# Recognizing a Bacteroidota MmcQ/YjbR family protein

A surface that mixes positive charges with aromatic and aliphatic side chains poses a double problem: a binder must cover the nonpolar patches without stranding the charged groups beside them. The target here, an MmcQ/YjbR family DNA-binding protein from Bacteroidota, presents such a surface across its strands, helices and loops. The binder is a 70-residue miniprotein.

Target sequence: MVDVHTFKTLALALPDTEELPHFDRASFRWKKKIFATLRESDSLGMVQLSLTDQDVFCAFDSGQAFYPVPNAWGKGGSTFVNLSLVREDMLADALNCAYQNLISKHTAKGKKK

Starting binder: QNYFMYALYATAGGRIYYVDLLVRDDGVVFANLMLPDRPVRPVTIRIDGDPDLSDEEQRAVARRVIEAAQ

Backbone model:
């Protein structure tokens, strides 16, 4: 079980990240791109993972703490995190994976012509 | 496939809309259009060019999402 404060602390510990409000949730961004969100009203997190990482995290506990967002969002790697069920170490790993996925896509794009 | 996720607000017709964008590297954009006290409205559009959008490009895509929802 992870509380809202811990989620935000873990997300903002990643270099050059910021929190901005968006509609009914907090968003966590690197260079204005989102790697995670948190809907504080019901403690529902989201991490933007690669498909490989999504499979790993969703398989870890049979999809209880981590499960894909419905439809195209989930097929694109968007993954819900239930803060009531998740272990803090697993959440920290997922946030870091989402962050690394984002920065690697940005870096690789700049180098591939 | 690579995806970039953006979230912003845009104004149209005197209203503020909140828009989530999931941009695929082939130009397909999956969007959620959100207003207070209304159900989320999914919209799909297609764009040309680089899916790593500048701020100005994000605003342009959000406007197209709003127009497509009308």
């Amino acid at each position: 079980m992870v509380d809202v404060h811990t989620f935000k602390t873990l997300a903002l510990a990643l270099p050059d990240t910021e929190e901005l409000p968006h509609f009914d949730r907090a968003s966590f961004r690197w260079k204005k791109k989102i790697f995670a969100t948190l809907r504080e009203s019901d403690s529902l997190g989201m991490v933007q993972l690669s498909l490989t990482d999504q499979d790993v995290f969703c398989a870890f506990d049979s999809g209880q703490a981590f499960y894909p967002v419905p439809n195209a969002w989930g097929k694109g790697g968007s993954t819900f995190v239930n803060l009531s069920l998740v272990r803090e170490d697993m959440l920290a790993d997922a946030l870091n994976c989402a962050y690394q996925n984002l920065i690697s896509k940005h870096t690789a794009k700049g180098k591939k012509k | 496939q690579n995806y970039f996720m953006y979230a912003l607000y845009a104004t149209a017709g005197g209203r503020i809309y909140y828009v989530d964008l999931l941009v695929r590297d082939d130009g397909v954009v999956f969007a959620n259009l959100m207003l207070p006290d209304r159900p989320v409205r999914p919209v799909t559009i297609r764009i040309d060019g680089d899916p790593d959008l500048s701020d100005e490009e994000q605003r342009a895509v959000a406007r197209r999402v709003i127009e497509a929802a009308q």

All structures and binding effects described here are computed estimates that await experimental confirmation. Each step mutates the baseline, the best design so far. Target residues are labelled as such, and all others belong to the binder.

## Step 1: N2->E, F4->D and A7->N

Loop residue N2 rests against target K105. On the first strand, F4 contacts target K33, K105 and K109, while A7 touches target H22 and hydrogen-bonds through its backbone to target R29. Relative to the baseline, the three mutations make the predicted interaction far weaker.

No reliable binding mode emerges. Acids might seem natural partners for lysines, but they may not replace a ring lying along the hydrocarbon stems. The individual effects cannot be separated.

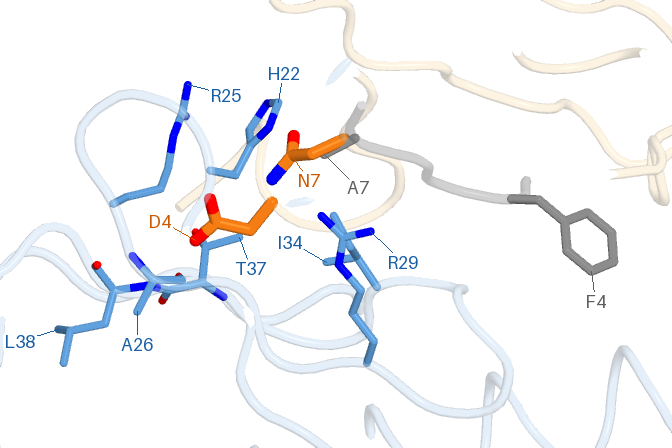
F4->D and A7->N, laid onto the baseline pose near target H22, R29 and I34, with old side chains gray, new ones orange and target residues blue. The close-ups each come from a single predicted structure, whose polar contacts are dashed; the description keeps to bonds found in a majority of the models.

## Step 2: A7->L

A7, with only a methyl group beside target H22, now changes alone. The variant's predicted affinity is higher, and it becomes the baseline.

L7 keeps the contact with target H22 and the backbone bond to target R29, and also reaches target I34. Elsewhere, Y3 gains target K75 and L22 gains target A72, while N2 leaves target K105, F4 leaves target K33, and M5 loses its backbone bond to target I34. Leucine probably fills nonpolar space that alanine leaves open.

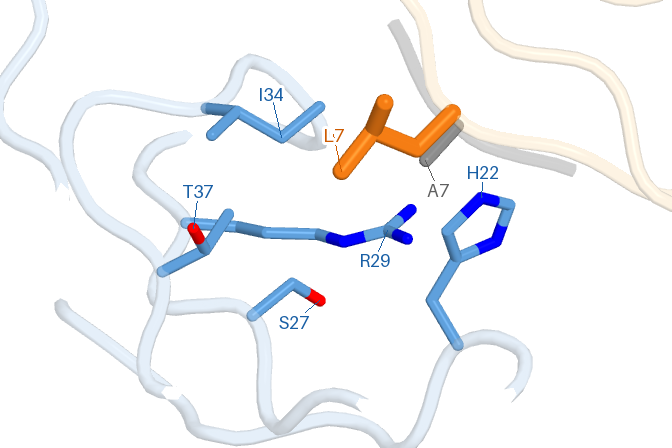
A7->L beside target H22, R29 and I34.

## Step 3: D20->N

On the second strand, D20 forms a salt bridge with target R25, hydrogen-bonds to target H22 and touches target W73. With asparagine here, predicted binding drops sharply.

The model cannot place the variant with confidence. Asparagine nearly preserves the shape but removes the charge, suggesting that the pairing with the arginine is central.

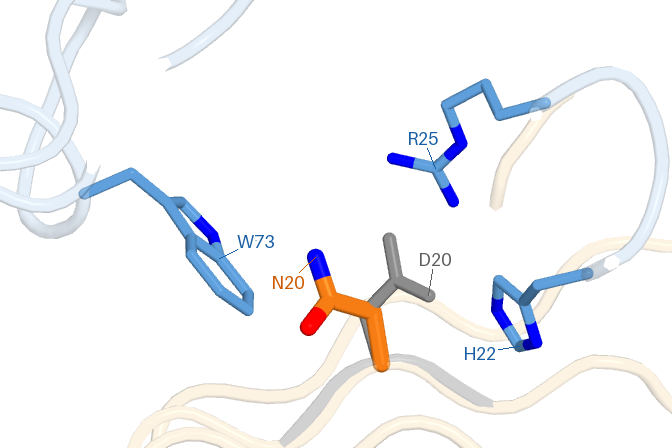
D20->N, laid onto the baseline pose among target H22, R25 and W73.

## Step 4: V19->S

V19, also on the second strand, only grazes target H22. Applied to the baseline, serine strongly disfavors binding in the prediction.

The docking becomes uncertain, which so slight a contact does not explain. Since side chains alternate along a strand, valine may face inward and support the binder's sheet.

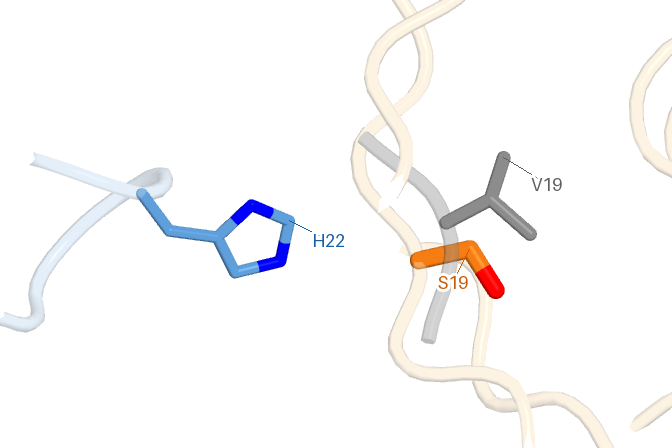
V19->S, laid onto the baseline pose near target H22.

## Step 5: M5->I

First-strand M5 lies against target M46, Q48 and W73. Isoleucine makes the computed interaction far weaker than the baseline's.

No dependable pose is found. Both residues are hydrophobic, so shape is the likely issue: methionine is long and flexible, whereas isoleucine branches next to the backbone.

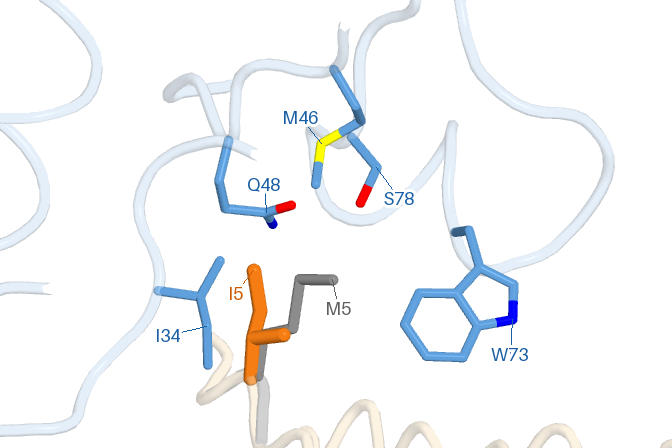
M5->I, laid onto the baseline pose near target M46, Q48 and W73.

## Step 6: D52->I

Loop residue D52 forms a salt bridge with target K33 and touches target K109. The isoleucine variant has a much lower predicted affinity.

Its position on the target is unresolved. Isoleucine cannot answer the lysines' charge, and it may also disturb the loop.

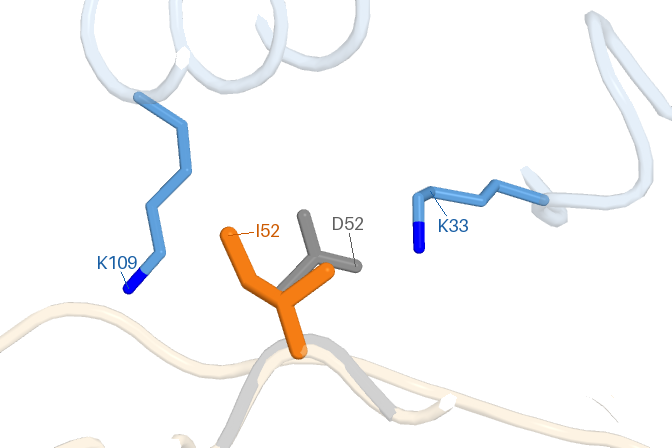
D52->I, laid onto the baseline pose near target K33 and K109.

## Step 7: L7->I, L8->Q and D20->E

L7 contacts target H22 and I34, with its backbone bonded to target R29, and L8 brushes target H22. D20 engages target H22, R25 and W73. Given these mutations, modelled binding falls steeply.

No convincing complex forms. Glutamate keeps the charge but carries it farther out, isoleucine moves a branch, and glutamine adds polarity. Any of these could be responsible.

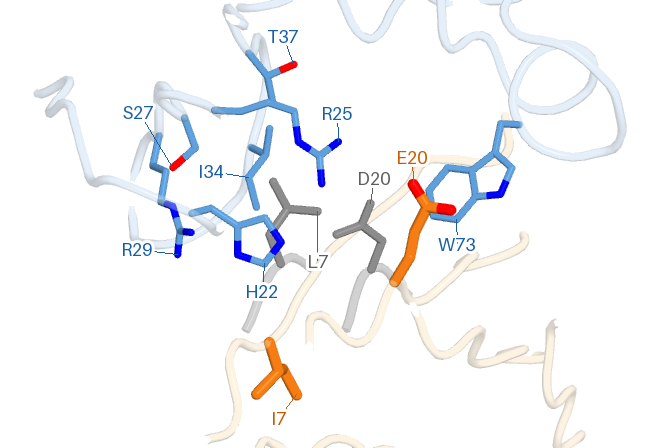
L7->I and D20->E, laid onto the baseline pose near target H22, R25, I34 and W73.

## Step 8: Q58->L

Q58 sits in the binder's helix and has no persistent contact with the target. Leucine here is predicted to favor binding, and it is carried forward.

L58 stays clear of the target too. However, N2 regains target K105 and F4 meets target K33 and L102, while Y3 releases target K75 and L22 releases target A72. The effect appears indirect, perhaps through a steadier helix.

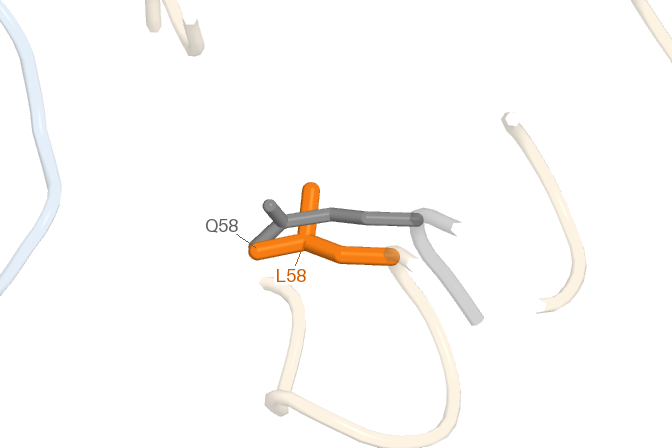
Q58->L, with no target residue close enough to be drawn.

## Step 9: L21->F and F30->M

Second-strand L21 skims target W73, and third-strand F30 rests on target A72. Together, the mutations make the predicted interaction weaker.

F21 and M30 keep the same partners, so the contacts offer no explanation. Methionine may cover the alanine less well, or the new ring may crowd the binder's interior.

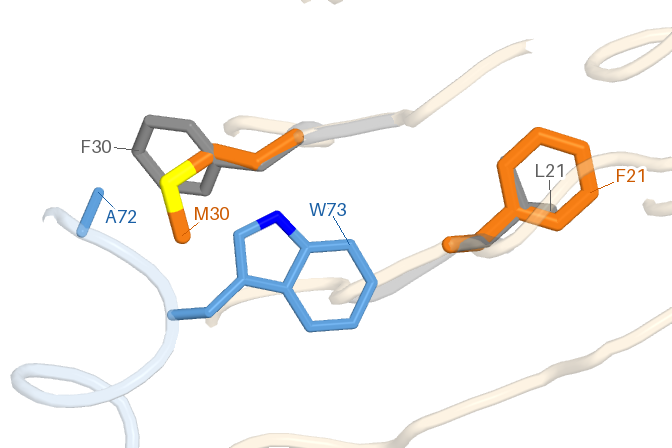
F30->M and L21->F near target A72 and W73.

## Step 10: L8->M, L22->Y and F30->V

L8 lightly touches target H22, second-strand L22 lies on target W73, and F30 covers target A72. This variant's computed affinity is lower than the baseline's.

M8 and Y22 retain their partners, but V30 shifts to target W73, which loses M5, D20 and N32. Y3 gains hydrogen bonds to target Q48 and S78, and F4 reaches target H106. These additions apparently fail to repay the disrupted packing around the tryptophan.

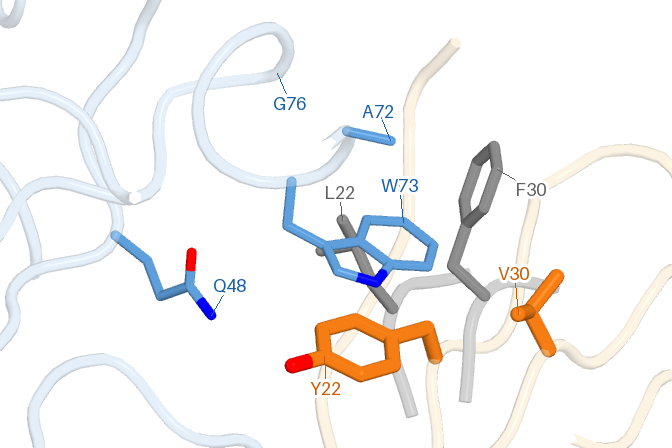
L22->Y and F30->V near target Q48, A72, W73 and G76.

## Step 11: Y6->W, L22->M and F30->L

First-strand Y6 leans on target K33, L22 on target W73, and F30 on target A72. With all three replaced, predicted binding drops a long way.

The model settles on no trustworthy arrangement. Keeping these positions hydrophobic is not enough, presumably because shape matters, though no single mutation can be blamed.

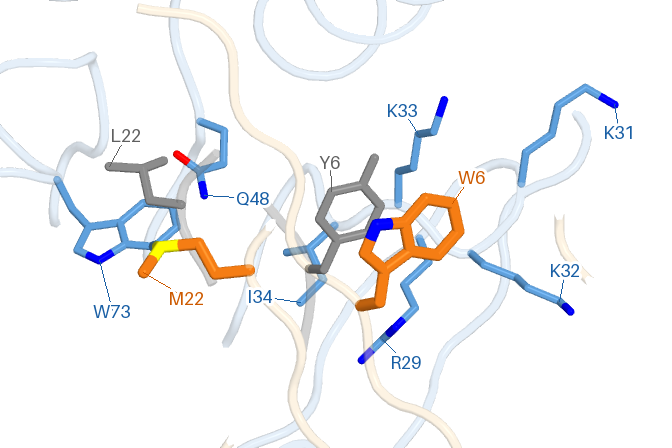
Y6->W and L22->M near target K33, Q48 and W73.

## Step 12: I16->R and L21->V

Both positions are on the second strand, where I16 has no lasting target contact and L21 a marginal one with target W73. The pair favors binding in the prediction and enters the baseline.

R16 and V21 leave the contacts essentially unchanged. The gain may arise within the binder, and it cannot be assigned to either mutation.

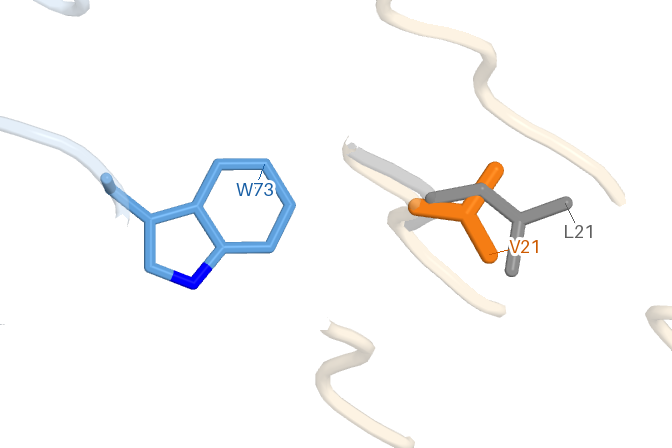
L21->V near target W73.

## Step 13: L35->E

Loop residue L35 sits at the fringe of target F23. Relative to the baseline, glutamate makes the modelled interaction weaker.

E35 keeps the same faint contact. A charge may be unwelcome beside this aromatic patch, or leucine may help hold the loop in shape.

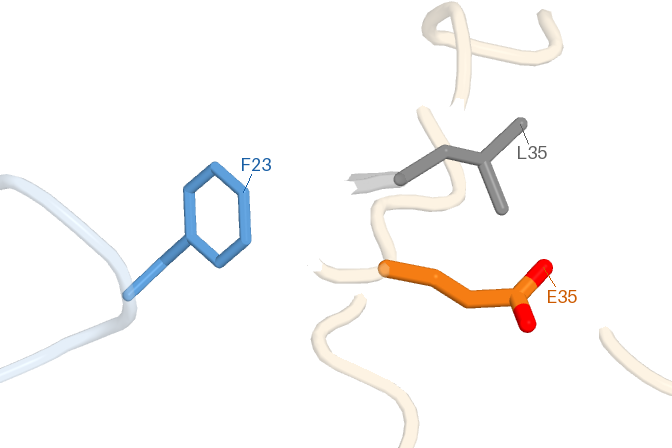
L35->E near target F23.

## Step 14: F4->L and D50->T

F4 nestles among target K33, L102, K105 and K109, and loop residue D50 forms a salt bridge with target K109. The double mutant's predicted affinity is far lower.

Its binding mode is uncertain. It gives up both a broad ring and a negative charge at the same lysine cluster, and either loss could matter.

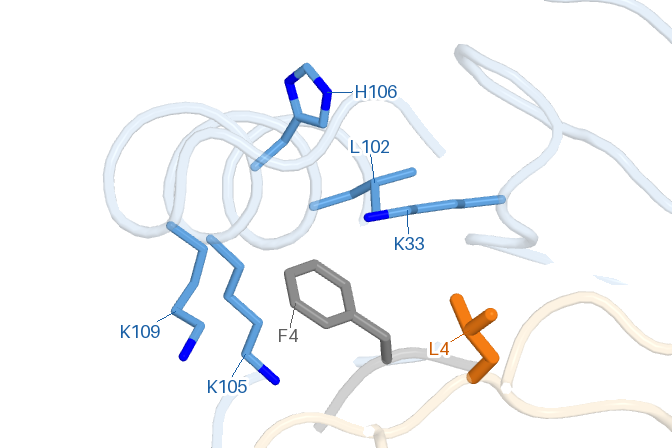
F4->L among target K33, L102, K105, H106 and K109.

## Step 15: A31->R

A31, on the third strand, makes only glancing contact with target W73. Given arginine, computed binding declines severely.

No credible pose remains. Lying between the target-facing F30 and N32, this side chain probably points into the binder, where a long, charged group would fit poorly.

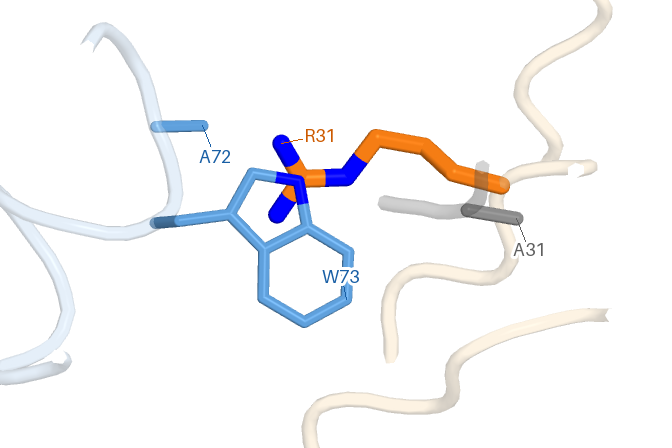
A31->R, laid onto the baseline pose near target A72 and W73.

## Step 16: N2->D, V21->L and P51->F

N2 touches target K105, V21 grazes target W73, and loop residue P51 contacts target K109. Applied together, the mutations are predicted to favor binding, giving a new baseline.

Each position keeps its partner. P36 picks up target F23, and F4 lets go of target K109. D2 may complement the nearby positive charge while F51 covers more of a lysine stem, but neither is tested alone. Position 21 returns to leucine, so valine is not required there.

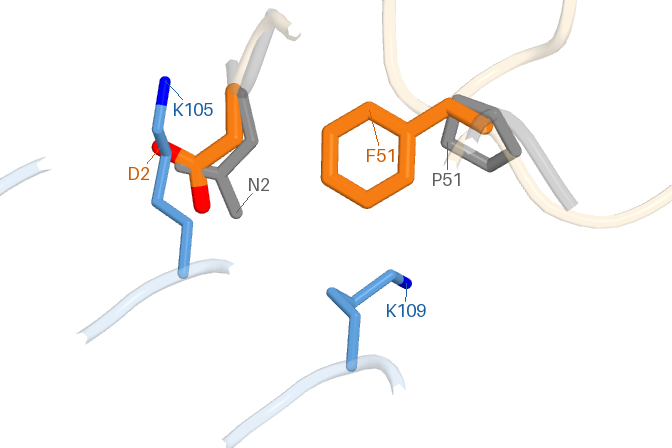
N2->D and P51->F beside target K105 and K109.

## Step 17: L8->A and L22->S

L8 is in marginal contact with target H22, and L22 sits against target W73. Shortening both makes the predicted interaction far weaker.

Both keep their partners, but Y3 stops packing against target G76, F30 leaves target A72, and L7 loses its backbone bond to target R29. New hydrogen bonds, from Y3 to the backbone of target G76 and from the V19 backbone to target H22, do not compensate, nor does a contact between Y6 and target K32. Reduced hydrophobic bulk plausibly lets the sheet shift.

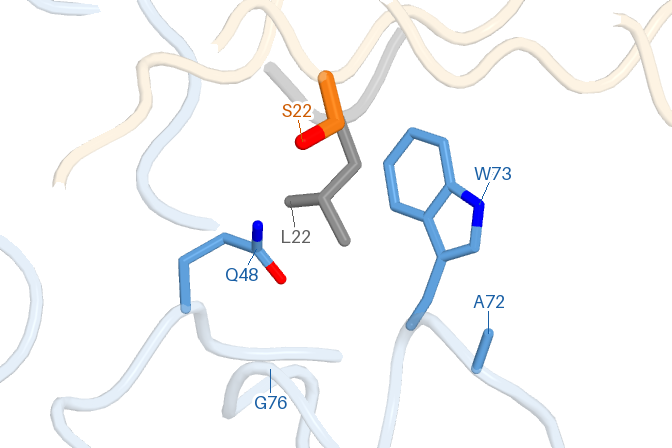
L22->S near target Q48, A72, W73 and G76.

## What the target asks of a binder

The best design comes from step 16 and differs from the start by N2->D, A7->L, I16->R, P51->F and Q58->L. Its predicted binding is far better than the starting design's, and its interface is modelled with confidence.

Final binder: QDYFMYLLYATAGGRRYYVDLLVRDDGVVFANLMLPDRPVRPVTIRIDGDFDLSDEELRAVARRVIEAAQ

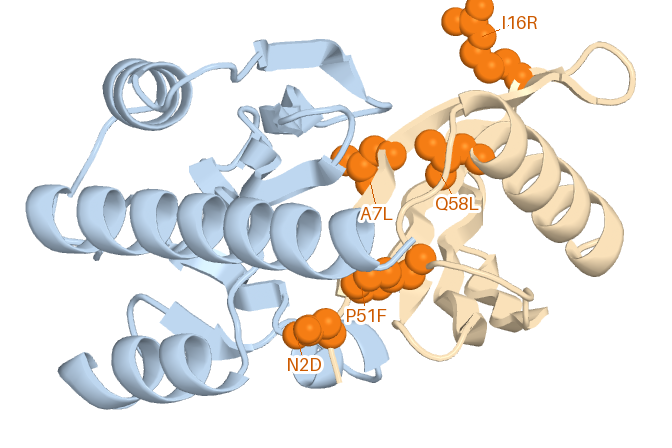
The final complex, with the target pale blue, the binder pale orange and side chains that differ from the start as orange spheres.

The predictions favor a first strand that bonds through its backbone to target K105, I34 and R29, using Y3, M5 and L7. Position 5 prefers flexible methionine to isoleucine against target M46, Q48 and W73, and position 7 prefers leucine to alanine beside target H22 and I34.

Acids are favored at D20, facing target R25, and D52, facing target K33, with D55 adding a salt bridge to target K32. The target's lysines also accept rings, namely F4, Y6 and F51. L22 and F30 cover target W73 and A72, while Y18, M34 and P36 meet target F23. Every variant replacing F4, L22 or F30 fares worse in the predictions, though always with other mutations present.

The predictions argue against neutralizing D20 or D52, and against serine at 19, arginine at 31 or glutamate at 35, where the original nonpolar residues may support the fold. They favor leucine at 58, away from the target, suggesting that the scaffold behind the interface matters as well.